Changes to a minibinder against a Micrococcales N-acetyltransferase

A glutamate on a strand, a charged residue in largely aromatic company, marks this site on an N-acetyltransferase family protein from Micrococcales. The binder is a helical minibinder of 85 residues. All structures and outcomes here are computed predictions, and none has been confirmed by experiment.

Target sequence: MAHHFRDAIAADDVALAEIYGHYVSTTVVTFDIVEVTPEIMTAKRVAVEESGLPFIVAVDENERVLGYAAMFPWRPKAAYKHTVEGSIYLSPAATGQGVGGALLTELLERGRQIGIREVIAVISDEGTEASVHLHQKLGFESIGHLKRVGFKFGRWVGTYLLQKSLDA

Starting binder: GRRRRRRLRRMIQRLPVLFLAANSKRSSDEERREARREIEAVRREYARDAANADDDDEETAMLSADVAMMLGADASGQWAFYLRQ

This is the structural model for those sequences.
Amino acid sequence: MAHHFRDAIAADDVALAEIYGHYVSTTVVTFDIVEVTPEIMTAKRVAVEESGLPFIVAVDENERVLGYAAMFPWRPKAAYKHTVEGSIYLSPAATGQGVGGALLTELLERGRQIGIREVIAVISDEGTEASVHLHQKLGFESIGHLKRVGFKFGRWVGTYLLQKSLDA
Amino acid sequence: GRRRRRRLRRMIQRLPVLFLAANSKRSSDEERREARREIEAVRREYARDAANADDDDEETAMLSADVAMMLGADASGQWAFYLRQ
Repeated sequence: MAHHFRDAIAADDVALAEIYGHYVSTTVVTFDIVEVTPEIMTAKRVAVEESGLPFIVAVDENERVLGYAAMFPWRPKAAYKHTVEGSIYLSPAATGQGVGGALLTELLERGRQIGIREVIAVISDEGTEASVHLHQKLGFESIGHLKRVGFKFGRWVGTYLLQKSLDA
Repeated sequence: GRRRRRRLRRMIQRLPVLFLAANSKRSSDEERREARREIEAVRREYARDAANADDDDEETAMLSADVAMMLGADASGQWAFYLRQ
């Protein structure tokens, strides 16, 4: 699938809300439970930008958003400055076509360029085998499994923790 | 019930926007002050609404807990942390 990467912009926020909102309403890959609006995505995007971290989109030749990826501070203390959590979400129509791997690779490179040294992925343990394999293929190591930590749709859901050092 | 869940969902949708307006480098001093007033209005509304919590089903209690955590994160300066995921 033909695509290229760029920083997300305000014009993308409707598409970002559609992509993320799909996963919020239909899956446990995120523990958010409330309907997503474009304004919520504006807030997330601008907060990432003001933290100096990448928030990027994959777009097709017509500028349709195929997916997004972003880095968020891992924890609020200054000692965590070089450690982030990475997130990636694809439009359902763009899955299974190599876009996810390319987008995650681009995110990691942008993080490296700005001084990020460690990237953590927090991946729900239900319906996420493809995401885990993608991260492992890109050099993330499984570092743990937190069982029964989220509760959504009337059931407990765990998370896999994966980590990649960008120093190597 | 359903009306309480709707109010809580609205608070969850509003608070990220208000947190950004209150803290963004792009916001004017006036925008920050207005956002702070609106956050306090949400806090007061949440406190009044919590008087009805005895009847909460599990979903409503989870929504209420999310609002409480968001308001607590604002007070501690950790608002951006709760915009992720």

Each round is compared with the reference, the best design so far, and its changes carry forward only if it becomes the new reference.

In round 1, M62Q with A80M scores level with the starting design. Binder Gln62 keeps methionine's contact with target Phe151 and adds a hydrogen bond to its backbone. Met80 reaches target Ala47, Val48 and Pro73, where alanine had no lasting partner. These added contacts bring no evident gain.

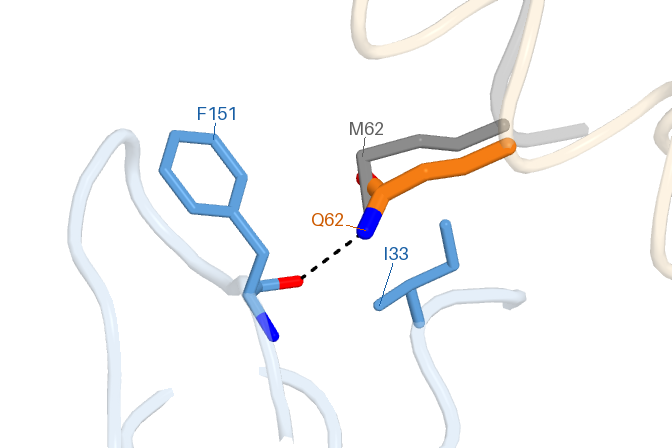
M62Q near target Ile33 and Phe151, with the old side chain gray, the new one orange and target residues blue. Only one of the repeated predictions is pictured each time, with dashes for its possible hydrogen bonds; the description keeps to bonds found in a majority of the models.

Round 2 makes L20V and Q85N, and the modelled interface improves, giving a new reference. Binder Val20, in helix 1, covers target Ala43 and Val46 as leucine did. The shorter terminal Asn85 grazes target Tyr20, Ser87, Tyr89 and their neighbours, while binder Arg84 gains a backbone hydrogen bond to target Lys44. Either change could be responsible.

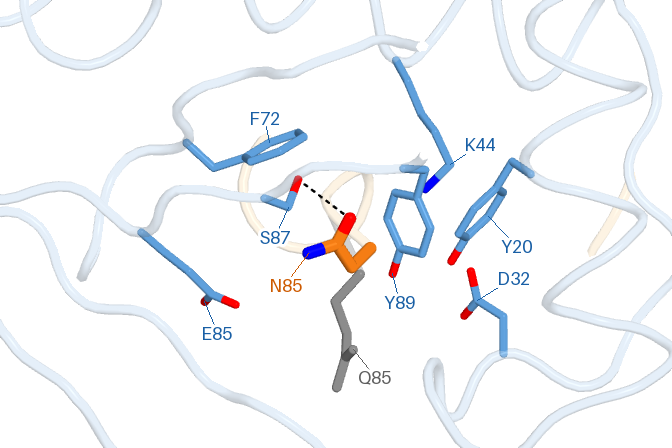
Q85N near target Tyr20, Lys44, Ser87 and Tyr89.

With Q13L and F81R in round 3, predicted affinity decreases sharply. Binder Gln13 had rested on target Val34 and Ile40 and hydrogen bonded to the Glu35 backbone, while binder Phe81 lay against target Arg75 and Pro76. The variant cannot be placed reliably. A lost hydrogen bond or repulsion between arginines may be the cause.

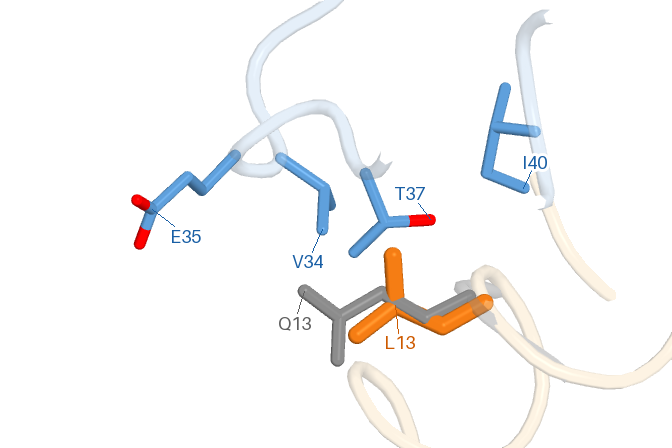
Q13L beside target Val34, Glu35 and Ile40.

E58W and A80V, in round 4, leave predicted affinity about the same. Binder Trp58, in helix 3, extends glutamate's contact with target Phe151 to Phe153 and Gly154, and Val80 only brushes target Ser51. Covering more of the Phe151 loop seems to offer little.

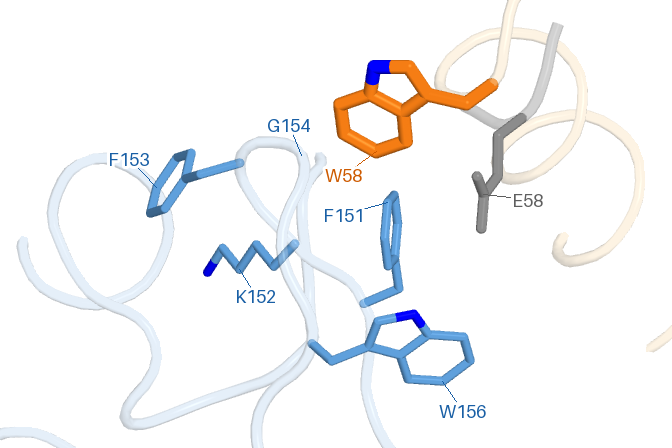
E58W beside target Phe151, Phe153 and Gly154.

Round 5, Q78I with L83V, scores far below the reference. In binder helix 4, Gln78 had touched target Pro76, and Leu83 had leaned on target Lys44 and Ala47. No dependable pose emerges. Both replacements branch close to the backbone, which may suit this helix poorly.

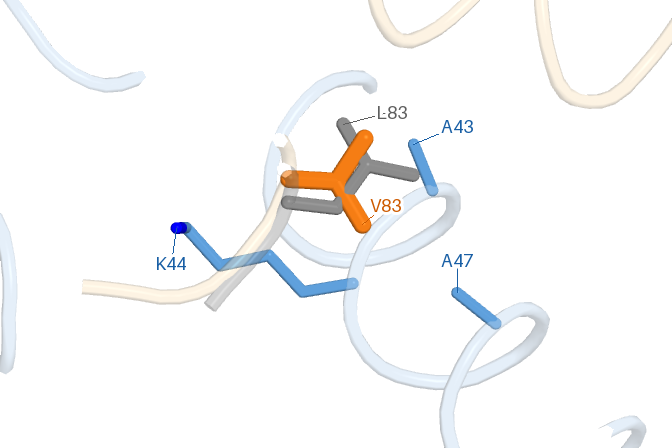
L83V beside target Ala43, Lys44 and Ala47.

Round 6 brings F81Y and N85Q, and the modelled interface holds steady. Binder Tyr81 meets target Arg75 and Pro76 just as phenylalanine did, suggesting that either ring serves. Gln85 remains loosely engaged, and binder Arg84 loses its backbone bond to target Lys44 without apparent cost.

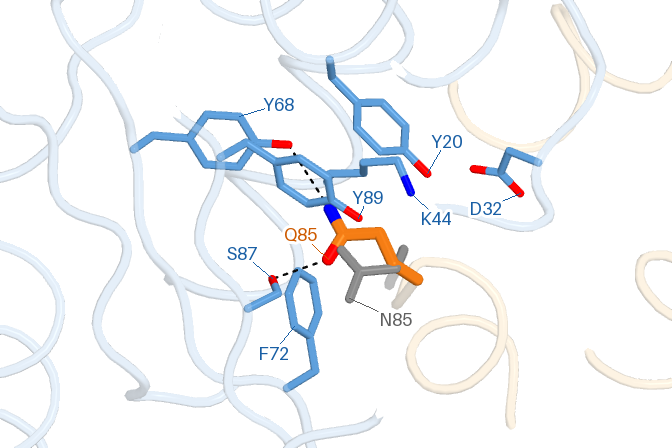
N85Q near target Tyr20, Phe72, Ser87 and Tyr89.

R9S, E58Q and R84V make round 7 a much poorer predicted binder. Binder Arg84 had formed a salt bridge with target Glu85 and hydrogen bonds to the Pro73 and Trp74 backbones, which a valine side chain cannot do. However, binder Arg9 had also held target Ile33 and Val34, and Glu58 had touched target Phe151. With the new pose uncertain, the loss cannot be assigned to one change.

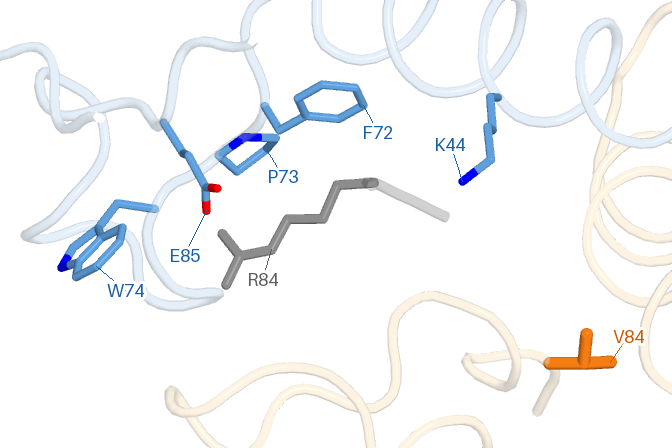
R84V, laid onto the earlier design's pose, near target Pro73, Trp74 and Glu85.

In round 8, R9K with N85H scores on a par with the reference. Binder Lys9 stays on target Val34 but lacks arginine's hydrogen bond to the Ile33 backbone. His85, like asparagine, only skims the area around target Tyr20 and Tyr89.

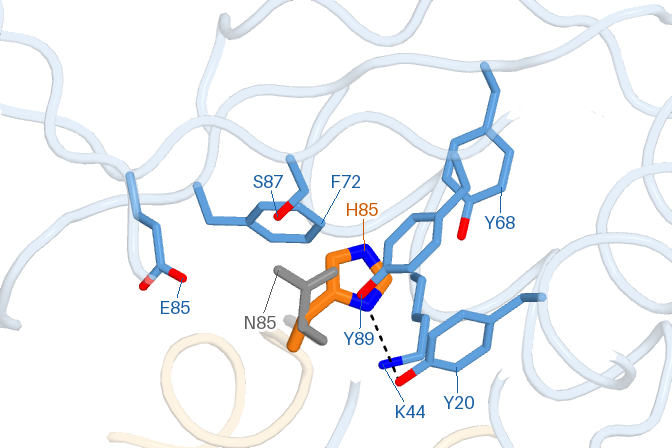
N85H near target Tyr20, Tyr68 and Tyr89.

Round 9 combines R32K, M62Q, A80M and R84K, which together are expected to enhance affinity and enter the reference. Binder Lys84 preserves arginine's contacts, including the salt bridge to target Glu85, while Lys32 stays off the interface. Gln62 bonds to the target Phe151 backbone, Met80 settles on target Ala47, Phe72 and Pro73, and Asn85 gains a hydrogen bond to target Tyr20. M62Q and A80M were neutral in round 1, so R84K may matter, though it is never tested alone.

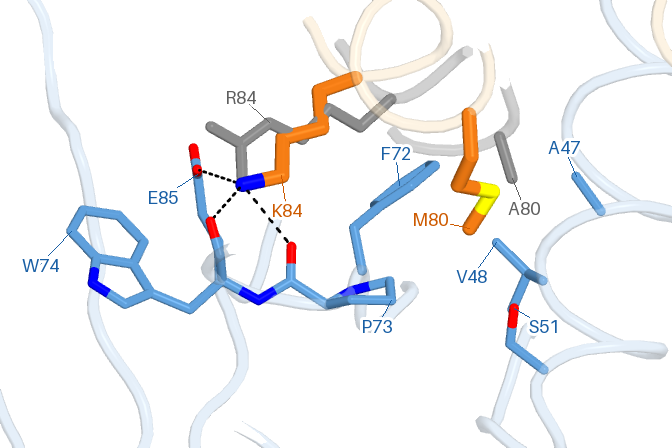
R84K and A80M near target Ala47, Phe72, Pro73 and Glu85.

Under R26H and L83R in round 10, the modelled interface deteriorates severely. Binder Arg26, in a loop, had paired with target Glu49 and Glu50, salt bridges that a mostly neutral histidine would probably lose. Arg83 would put a positive charge where leucine lay against target Lys44. Both explanations are tentative, since the variant has no trustworthy placement.

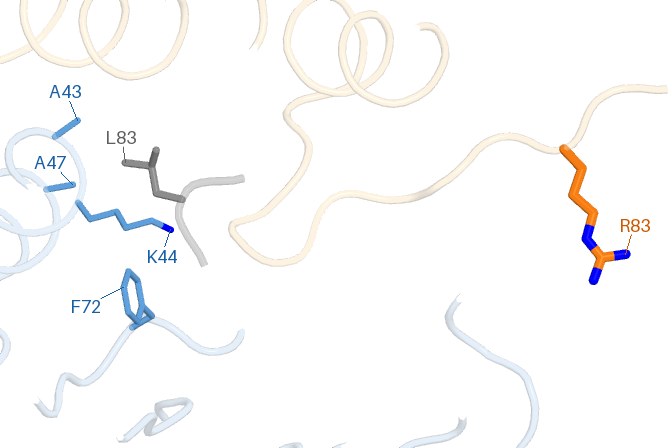
L83R, laid onto the earlier design's pose, near target Ala43, Lys44 and Ala47.

Round 11, R9Y with L83I, is expected to reduce affinity greatly. Binder Tyr9 still touches target Val34. Ile83 keeps the backbone bond to target Lys44 but loses leucine's packing there, and Asn85 slips off target Tyr89. As in round 5, branching near the backbone at position 83 is a plausible cause.

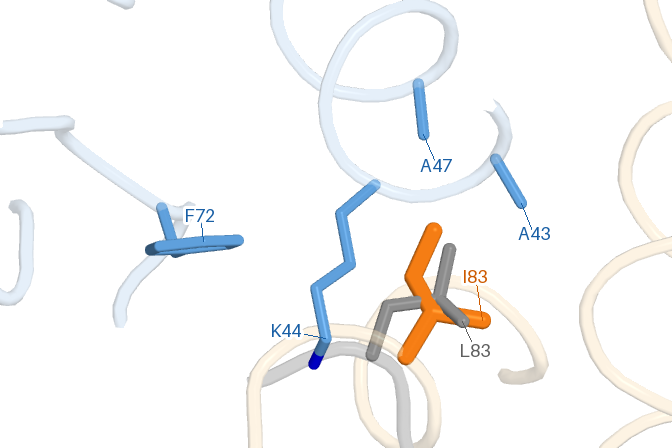
L83I beside target Lys44, Ala47 and Phe72.

With P16Y and D66Q in round 12, predicted affinity increases, and both join the reference. Binder Pro16 had scarcely reached target Ala43, whereas Tyr16 lies on target Ile40 and hydrogen bonds to Asp32. Removing proline may also steady helix 1. Position 66 stays at the fringe of target Ile33, so tyrosine is the likelier contributor.

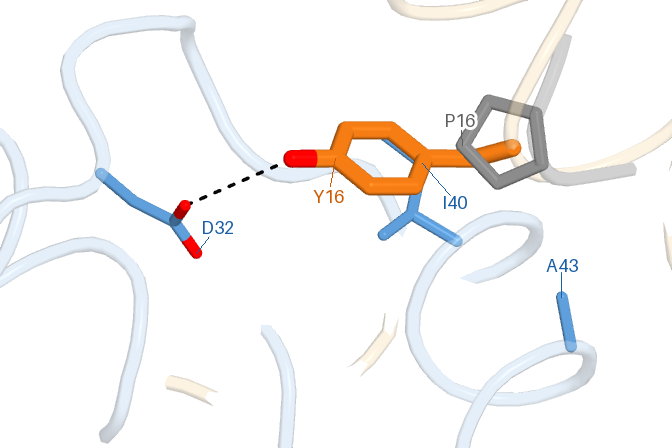
P16Y near target Asp32, Ile40 and Ala43.

Round 13 introduces K25P, K32R, Y82F and K84R and scores below the reference. Binder Pro25, having no amide hydrogen, loses lysine's backbone bond to target Glu50. Contacts at binder positions 32, 82 and 84 change little, while Arg9 loses a salt bridge to target Glu35. The missing polar contacts may explain the decline.

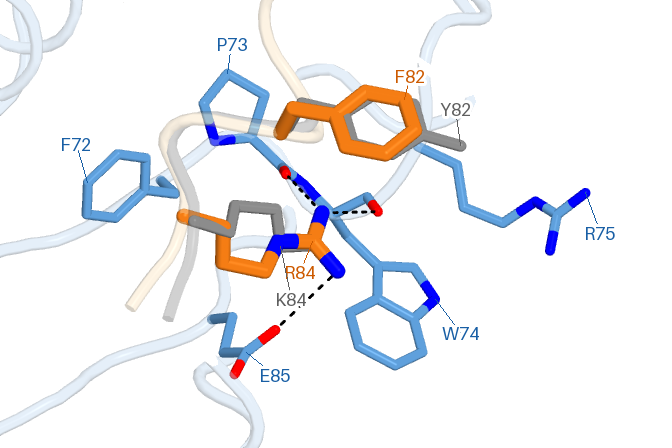
K84R and Y82F near target Phe72, Trp74 and Glu85.

L83Q and K84Y yield a poorer predicted binder in round 14. Binder Gln83 leaves target Lys44 for Phe72, Glu85 and Ser87. Tyr84 gives up lysine's salt bridge and hydrogen bonds for a glancing contact with target Thr30, and Tyr16 loses its bond to target Asp32. The rearranged tail apparently cannot make up for the charge pair.

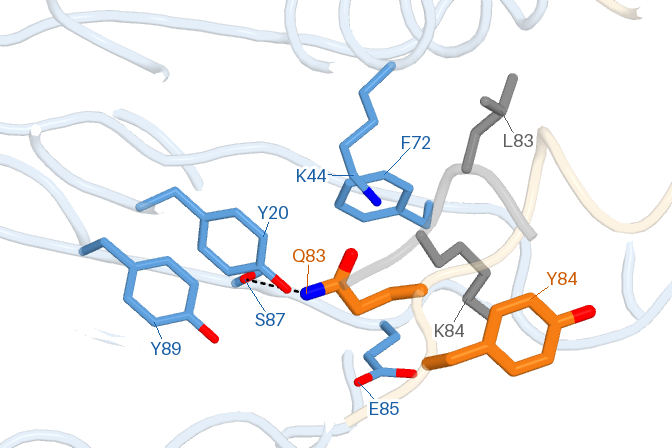
K84Y and L83Q, with the old binder laid onto the new pose, near target Phe72, Glu85 and Ser87.

In round 15, V17N and N85F make the modelled interface deteriorate heavily. Binder Asn17 retains valine's contact with target Glu39. Phe85 spreads onto target Met41, Lys44, Phe55 and Tyr68 but forfeits asparagine's hydrogen bond to Ser87. Contacts with target Asp32, Glu35 and Pro76 disappear elsewhere, so the bulky ring may displace the binder.

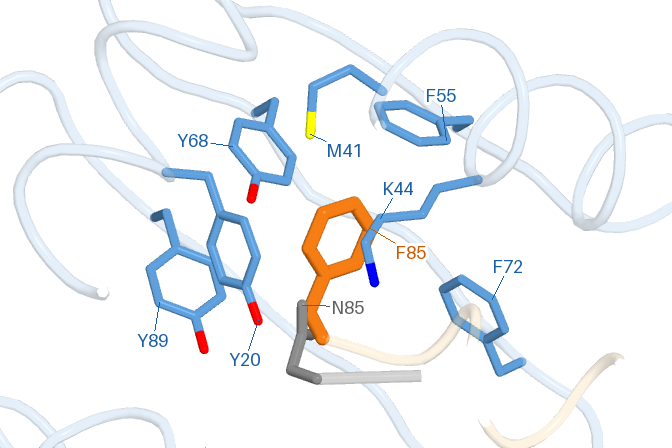
N85F among target Tyr20, Met41, Phe55, Tyr68 and Tyr89.

Round 16, with E34D, D74F and L83Y, scores above the reference and replaces it. Binder Tyr83 keeps leucine's hold on target Lys44 and also covers Ala43 and Ala47, although Lys84 loses its backbone bond to target Lys44. Binder positions 34 and 74 have no persistent contact before or after, so the gain probably comes from a flat ring lying over small side chains.

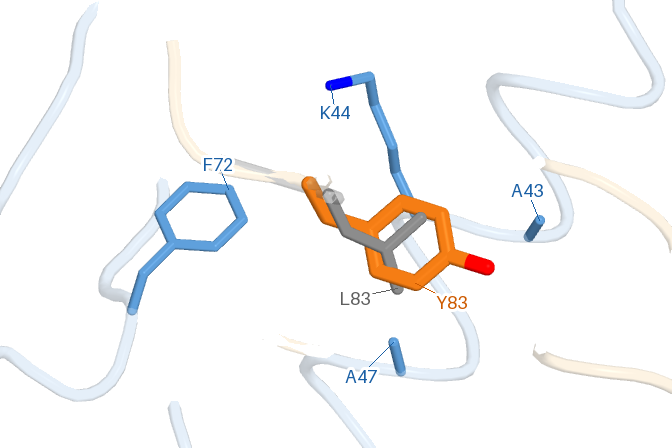
L83Y beside target Ala43, Lys44 and Ala47.

The round 16 design is the best overall, scoring far above the start with a confidently modelled interface. It carries P16Y, L20V, R32K, E34D, M62Q, D66Q, D74F, A80M, L83Y, R84K and Q85N.

Final binder: GRRRRRRLRRMIQRLYVLFVAANSKRSSDEEKRDARREIEAVRREYARDAANADDDDEETAQLSAQVAMMLGAFASGQWMFYYKN

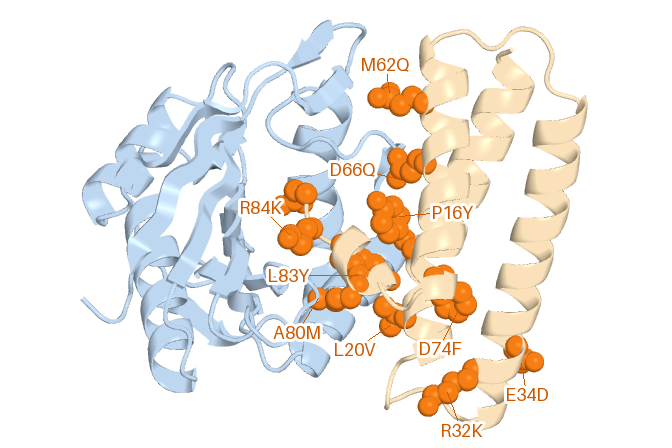
The final complex, with the target pale blue, the binder pale orange and side chains that differ from the start as orange spheres.

The predictions favor a binder that grips this target through helix 1, the following loop and the end of the chain. In helix 1, that means Gln13 and Tyr16 combining packing with hydrogen bonds, and a modest hydrophobic residue at 20. The loop offers a backbone amide at 25 and a positive charge at 26 to the target's Glu49 and Glu50 patch. At the far end, the preferred set is an aromatic ring at 81, tyrosine at 83, lysine at 84 facing target Glu85, and a polar residue at 85. Extra contact around target Phe151 earns little. Although every change came with others, the predictions argue against valine, isoleucine or arginine at 83, an uncharged residue at 84, phenylalanine at 85 and proline at 25.